Substitutions in a minibinder against a Gordonia immunity protein 63 domain-containing protein

The starting design was a 93-residue minibinder that set its first helix and first strand against an immunity protein 63 domain-containing protein from Gordonia, at a site made largely of loops. All structures and effects on binding described here came from a model's predictions, and none was measured in an assay.

Target sequence: MTRPPNLLDDETRARIEDLARRMDARPGDVPELGFVRDDGFPSCWQAPDGSWHLMSRERGQVISDRVATDREEFVRIVAEQIAEMRAHRLHEPGTPDFRRAAWQEQYDALGSVDRGWARQWLDATRAELISRGADAAVLGGLPSAEDSA

Starting design: SLSVEEVFDRIYEAAEEYAESEGLELDKMIAGLPYQEDETIGLALVLFKDKNGEKIKKLVQLIVDEDGKVDLEVLEEAPGTDDFSSESFAEMQ

Computed backbone of the complex, before any changes:
Amino acid sequence: MTRPPNLLDDETRARIEDLARRMDARPGDVPELGFVRDDGFPSCWQAPDGSWHLMSRERGQVISDRVATDREEFVRIVAEQIAEMRAHRLHEPGTPDFRRAAWQEQYDALGSVDRGWARQWLDATRAELISRGADAAVLGGLPSAEDSA
Amino acid sequence: SLSVEEVFDRIYEAAEEYAESEGLELDKMIAGLPYQEDETIGLALVLFKDKNGEKIKKLVQLIVDEDGKVDLEVLEEAPGTDDFSSESFAEMQ
């Protein structure tokens, strides 16, 4: 049997693996690299047209698909996914304070690899919550750009 | 060349036909690796159930015949689980 190709180039794979290590991620916090999962777990792969995909599929249906045409943007998007999955492993959904704690964990993890990415994520998350009508209690749970000492 | 979506559609179609011919039930596709080399259009890790409800995990190769129909060739099989890991998929090669 000929060894099958991997759908993610070595450079992008190495970048993601380095980010995962620097964020102190576990294997379960990292999307599948170069294989396309169909069980709900997210996958990273590059299409023939050169675009990169962070995709979740289940039973033949696309659940989500975040697309980038620039490698740096794609790697940032994957770092956000790693940060989220890691945060949800560390903070059990449904527990008190889960939302605030998980958001803080995401912000800190992103900041450990790129402070600009952490800020970008925070700004985008705040904007999305505002657009959905989140009240002050919800917004107050987001990380502060001024970290306490 | 075929898109990832077209390959997955072909995999599901072939897996359903295979299951029907073998008296199995297609449970789900765990993962796929679409690629094209000669008549091969990909590999997939597929979970089936037998007539007793026992799960069977199969590594399959997808081959296009002369009529353009995708045939499924089983390369390996093992007692099934719902779980997948990239290490397991790679090791089955």

On the binder's first helix, Val4 rested against target Trp45, Glu5 formed a salt bridge with target Arg57, Phe8 lay against target Val36 and Arg57, and Tyr12 hydrogen-bonded to target Asp38 and the Gly60 backbone. The first strand ran from target Asp38 past Val36 to Pro5 and Leu7. Binder Leu43 met target Met1 and Pro4, while binder Phe84 and Phe89 touched target Arg37 and Phe35, respectively.

The first mutant, S85D, was predicted to strengthen binding. Neither serine nor aspartate at this binder loop position made a lasting contact with the target, so the contacts did not explain the gain. The mutant became the best design so far.

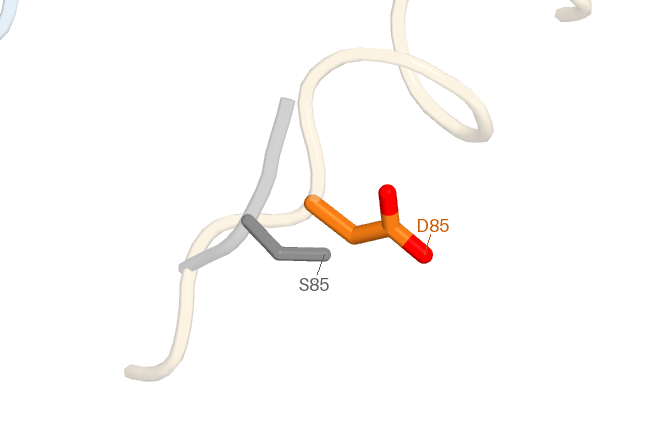
S85D, with the old side chain in gray and the new one in orange; target residues, blue in close-ups, are too distant to appear here. In every panel, a dashed line is a polar contact in that particular model; the description keeps to bonds found in a majority of the models.

V4I left predicted binding about the same. In the first helix, isoleucine touched target Val36 and Trp45 just as valine had, suggesting that this hydrophobic patch had room for an extra carbon but gained little from it. Val4 was retained.

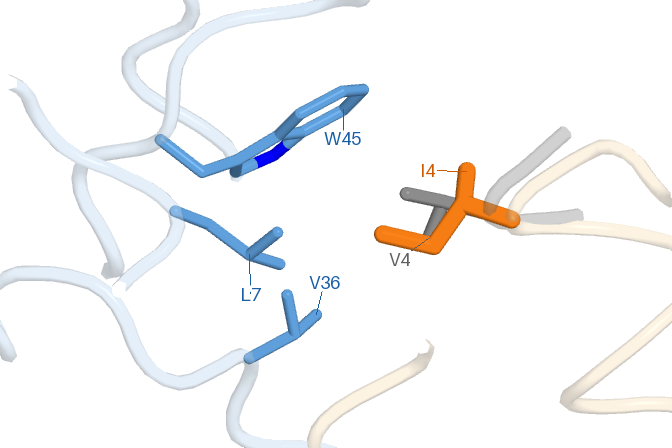
V4I beside target Leu7, Val36 and Trp45.

For I30S, the predicted effect was strongly negative. Ile30, in the binder's first strand, had shared a backbone hydrogen bond with target Asp38, whereas the mutant could not be placed reliably on the target. Serine can make the same backbone bond, so the loss more likely reflected the removal of a branched, hydrophobic side chain well suited to a strand. Ile30 stayed.

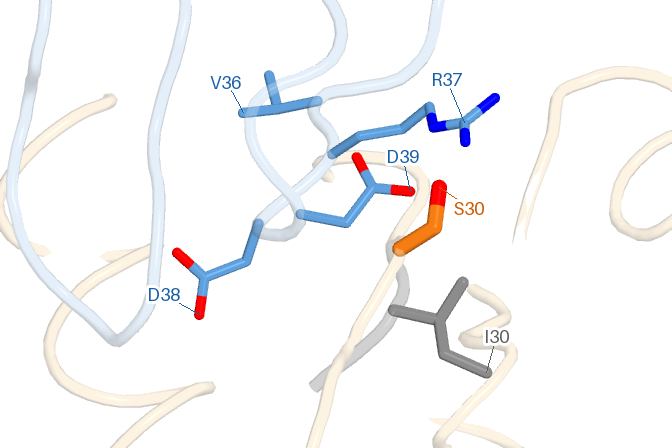
I30S with target Val36, Arg37, Asp38 and Asp39.

The loop substitution F84D was predicted to weaken binding greatly. The ring of binder Phe84 had lain against target Glu32, Phe35 and Arg37, and with aspartate the binding arrangement became uncertain. Aspartate might in principle pair with the arginine, but losing the ring and bringing a negative charge toward the glutamate probably outweighed any such benefit. The substitution was discarded.

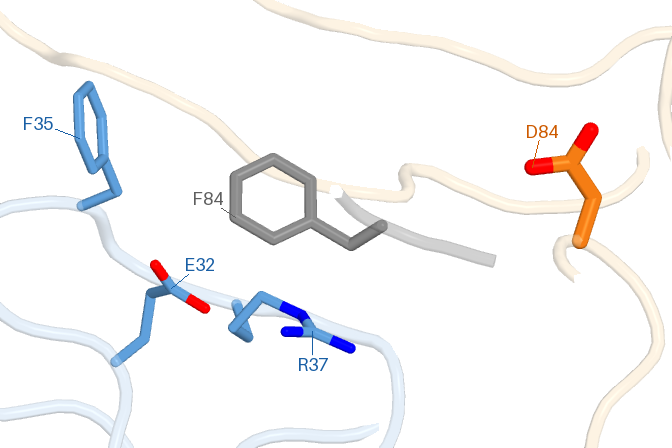
F84D laid onto the earlier design's pose, with target Glu32, Phe35 and Arg37.

L43V had a negative predicted effect and was not kept. From the binder's second strand, Leu43 had reached target Pro4; the valine mutant gave no dependable model of the complex. Valine is also hydrophobic but is shorter, so reach may have mattered at this edge of the site.

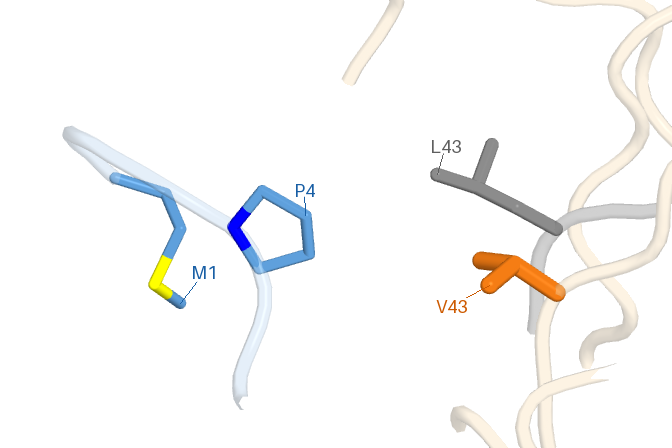
L43V near target Met1 and Pro4.

With A31E, binding was predicted to weaken sharply. Ala31 in the first strand had touched target Arg37, and the mutant's position on the target was unresolved. That arginine has acidic neighbors in target Glu32 and Asp38, which may have made another carboxylate unwelcome. The best design so far still carried only S85D.

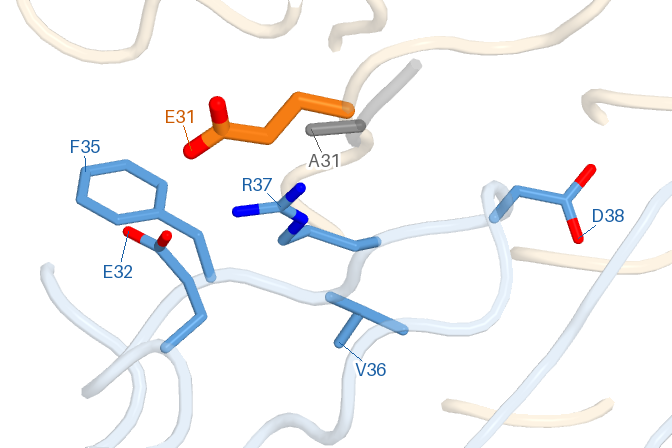
A31E with target Glu32, Phe35, Val36, Arg37 and Asp38.

The predicted effect of P34L was positive. Pro34 in the first strand had touched target Leu7, whereas leucine met target Pro5, and the binder shifted on the target. The salt bridge to target Arg57 passed from binder Glu5 to Asp9, leaving Glu5 near the like-charged target Asp65. Binder Lys28 gained a contact with target Asp39, while binder Tyr12 lost its hydrogen bonds to target Asp38 and Gly60. Replacing proline may have freed the strand to settle differently, although no single contact could be credited amid so many changes. P34L was carried forward.

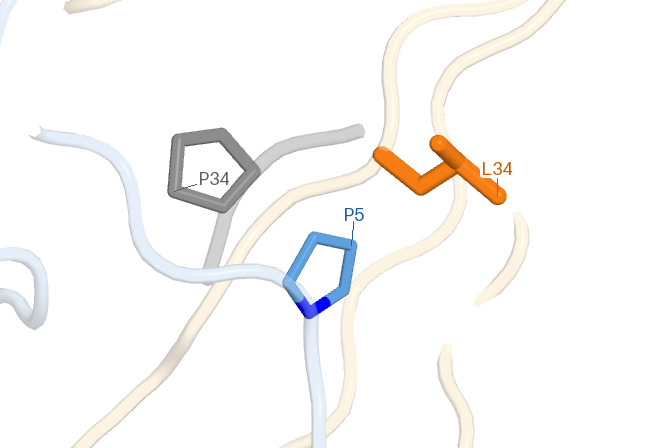
P34L and target Pro5, with the old binder laid onto the new pose.

A31E was then made in the Leu34 background, where its predicted effect was strongly negative. In the shifted pose, binder Ala31 had formed a backbone hydrogen bond with target Val36; with glutamate, no trustworthy placement emerged. The matching outcomes in both backgrounds suggested that the difficulty lay with glutamate at this position rather than with one particular pose. The mutant was dropped.

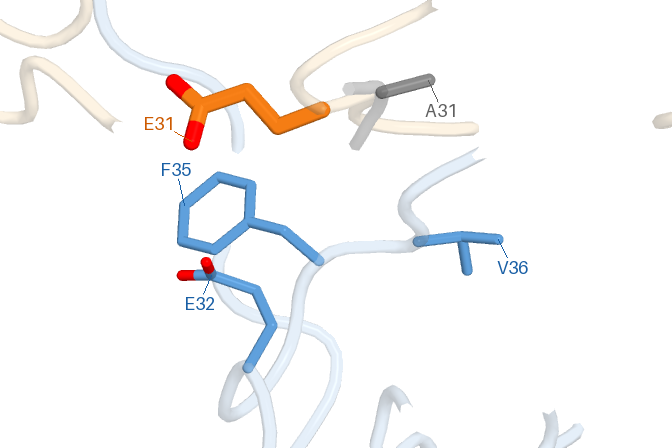
A31E laid onto the earlier design's pose, with target Glu32, Phe35 and Val36.

F84A was predicted to weaken binding substantially and was set aside. By this stage, binder Phe84 engaged the target only through a backbone hydrogen bond to Arg37, yet the alanine mutant had no well-defined bound position. That contact did not explain the loss, since alanine keeps the backbone. As both aspartate and alanine fared badly, the ring may have helped to hold the binder's own loop in shape.

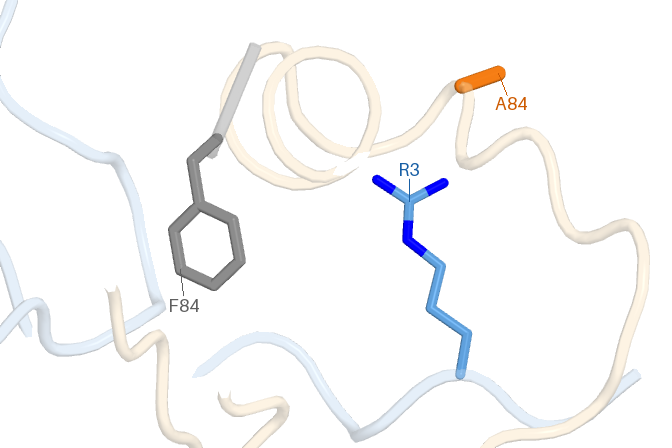
F84A laid onto the earlier design's pose, with target Arg3.

With A31F, binding was predicted to strengthen. Phenylalanine preserved the backbone hydrogen bond that alanine had made with target Val36 and also settled against that valine. A larger hydrophobic residue plausibly suited this nonpolar neighbor, and phenylalanine also adopts a strand conformation more readily than alanine. A31F joined S85D and P34L in the best design so far.

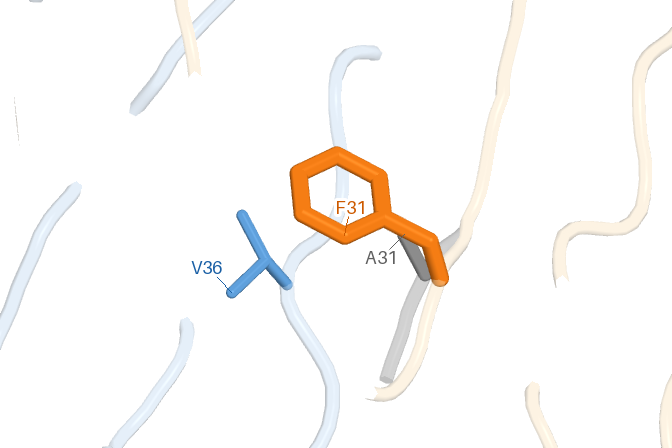
A31F beside target Val36.

Y35F had a positive predicted effect and was kept. At binder position 35, in the first strand, both rings lay against target Leu7 and Pro48, so no new contact accounted for the gain. The substitution removed only a hydroxyl group, which may have been poorly accommodated beside these nonpolar partners.

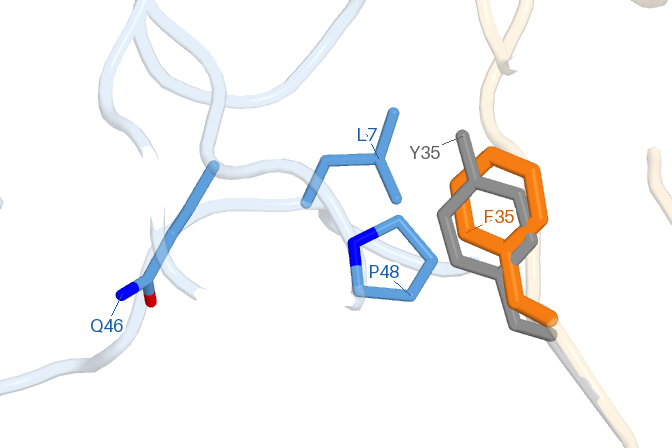
Y35F with target Leu7, Gln46 and Pro48.

At the same binder position, F35H was predicted to weaken binding greatly. Histidine still touched target Pro48 but lost the contact that phenylalanine had made with target Leu7. Its ring is smaller and more polar, and together with the tyrosine result this pointed to a preference for a fully nonpolar ring. The binder retained Phe35.

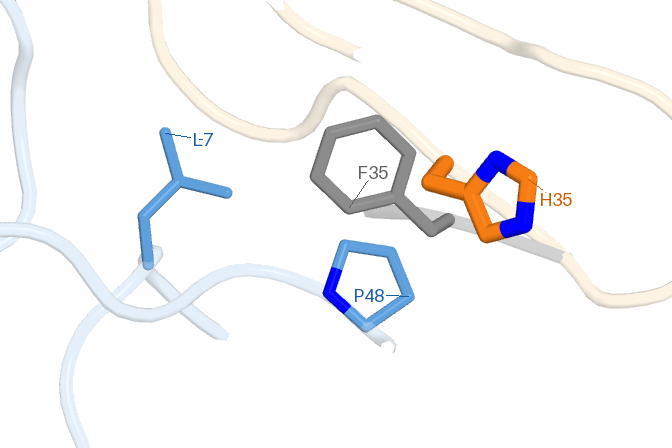
F35H with target Leu7 and Pro48.

The predicted effect of F31I was roughly neutral, and Phe31 stayed. Isoleucine kept the backbone hydrogen bond to target Val36 but not the additional packing. Elsewhere, binder Ile30 lost touch with target Glu32, and binder Glu5 no longer sat near target Asp65, so a lost contact and a relieved repulsion may have offset each other. Because isoleucine did about as well as phenylalanine, hydrophobicity and strand preference probably mattered more here than the ring's contact itself.

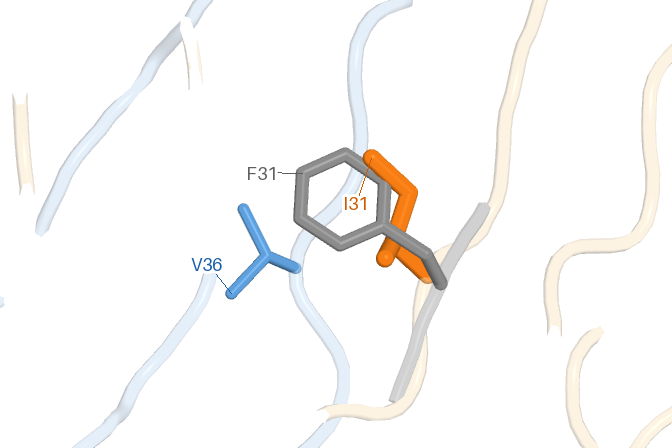
F31I beside target Val36.

For M29N, a large weakening of binding was predicted. Met29 in the first strand had both lain against target Asp38 and shared a backbone hydrogen bond with it, while the mutant's placement was uncertain. Asparagine is shorter, polar and a poor strand former, so it may have compromised the packing and the backbone pairing together. Met29 was retained.

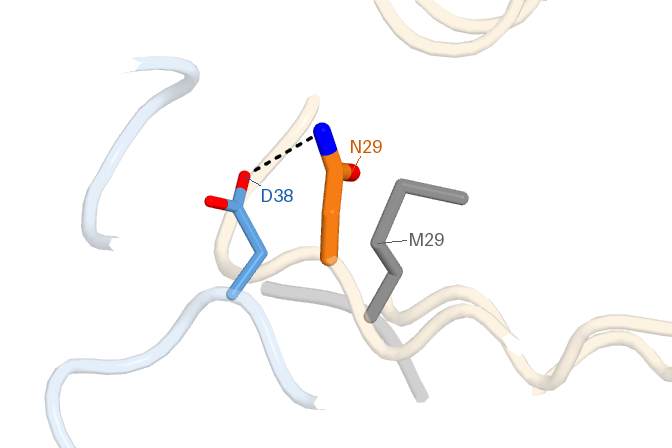
M29N next to target Asp38.

L34W was predicted to weaken binding and was not adopted. Tryptophan touched target Pro5 as leucine had, so the contacts offered no explanation. The bulky indole found no new partner and may simply have fitted this strand position less comfortably than a medium-sized aliphatic side chain.

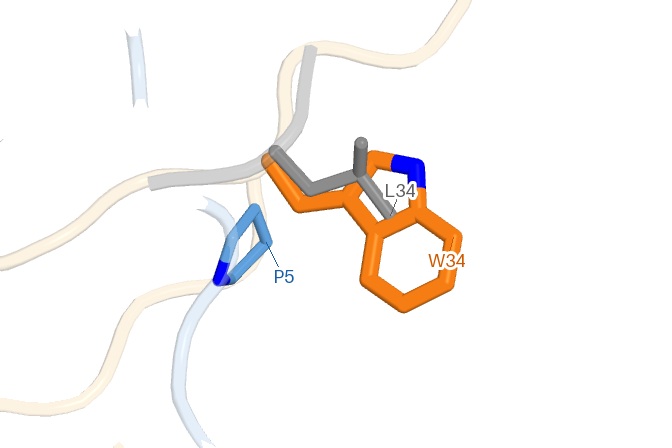
L34W next to target Pro5.

In the first helix, F8V had a negative predicted effect. Binder Phe8 had spanned target Val36, Trp45 and Met55. Valine kept the Val36 contact and touched target Arg57, but no longer reached the tryptophan or methionine. It was probably too small to cover this hydrophobic patch, and it is also less suited to a helix. Phe8 remained.

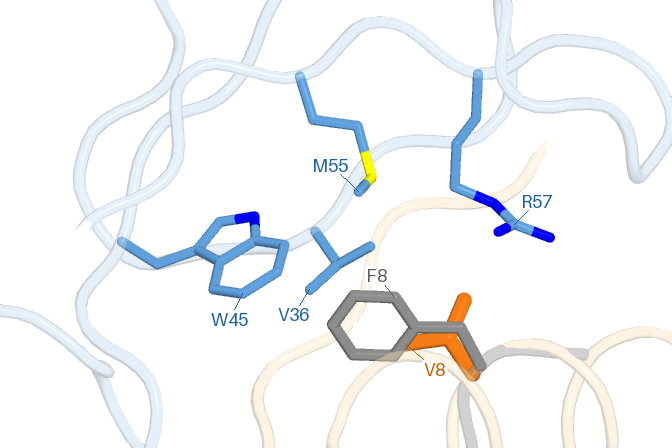
F8V with target Val36, Trp45, Met55 and Arg57.

The predicted effect of L33F was strongly negative. Leu33 in the first strand had sat against target Leu7, whereas phenylalanine only grazed target Pro5 and Leu7. The larger side chain thus made poorer contact, suggesting that shape mattered here as well as hydrophobicity. The substitution was discarded.

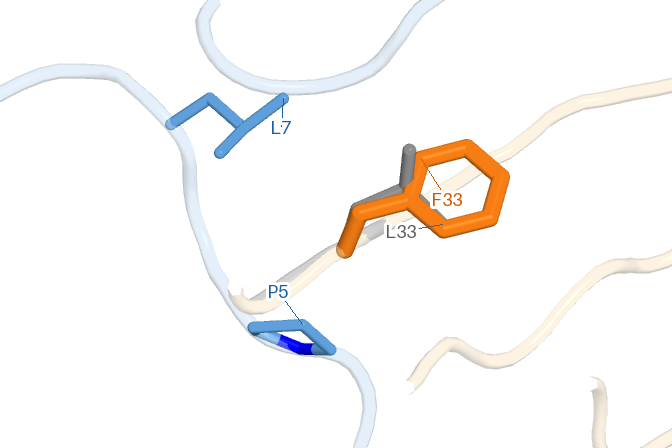
L33F near target Pro5 and Leu7.

I30N was predicted to weaken binding sharply and was not kept. In the best design so far, Ile30 lay against target Glu32, Phe35 and Arg37; asparagine reached only the arginine. As with serine, a polar side chain seemed a poor match for a surface that, despite its charged groups, offers an aromatic ring and the nonpolar stems of long side chains.

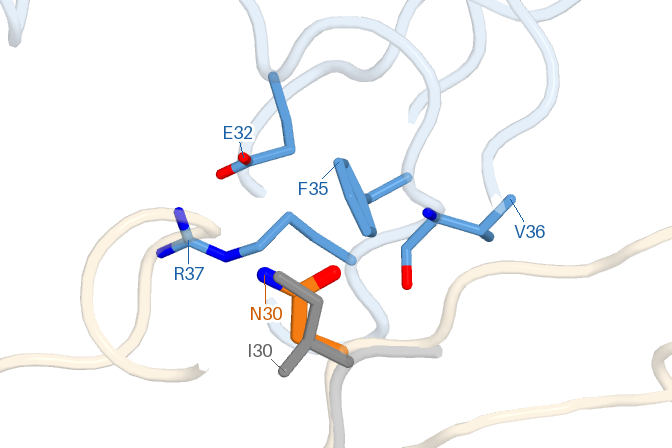
I30N with target Glu32, Phe35, Val36 and Arg37.

The best design overall combined A31F, P34L, Y35F and S85D. It was predicted to bind far better than the starting design, and its interface was modelled with confidence.

Final design: SLSVEEVFDRIYEAAEEYAESEGLELDKMIFGLLFQEDETIGLALVLFKDKNGEKIKKLVQLIVDEDGKVDLEVLEEAPGTDDFDSESFAEMQ

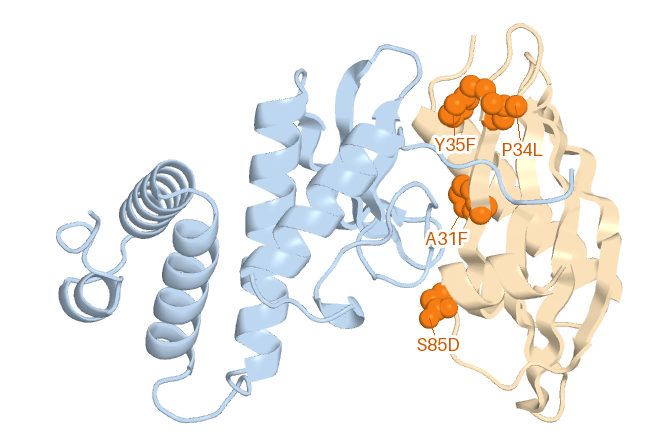
The whole final complex, with the target in pale blue, the binder in pale orange and the side chains changed by A31F, P34L, Y35F and S85D as orange spheres.

Taken together, the predictions favored a hydrophobic binder strand whose backbone paired with target Val36 and Asp38. Along it, they preferred methionine at position 29, isoleucine at 30, and phenylalanine or isoleucine at 31, followed by leucines at 33 and 34 and phenylalanine at 35 against the target's Pro5, Leu7 and Pro48. On the first helix, they favored an aromatic ring at 8 over target Val36, Trp45 and Met55, with valine or isoleucine at 4. Leucine at 43 and phenylalanine at 84 were also preferred, as was aspartate at 85, for no evident reason at the interface. Binder Asp9, Tyr12 and Phe89 made further contacts but were never varied.

The predictions disfavored the polar or charged replacements tried at binder positions 29, 30, 31 and 35, even beside charged target residues. They also went against smaller side chains at 8, 43 and 84, aromatic rings in place of the leucines at 33 and 34, and proline at 34.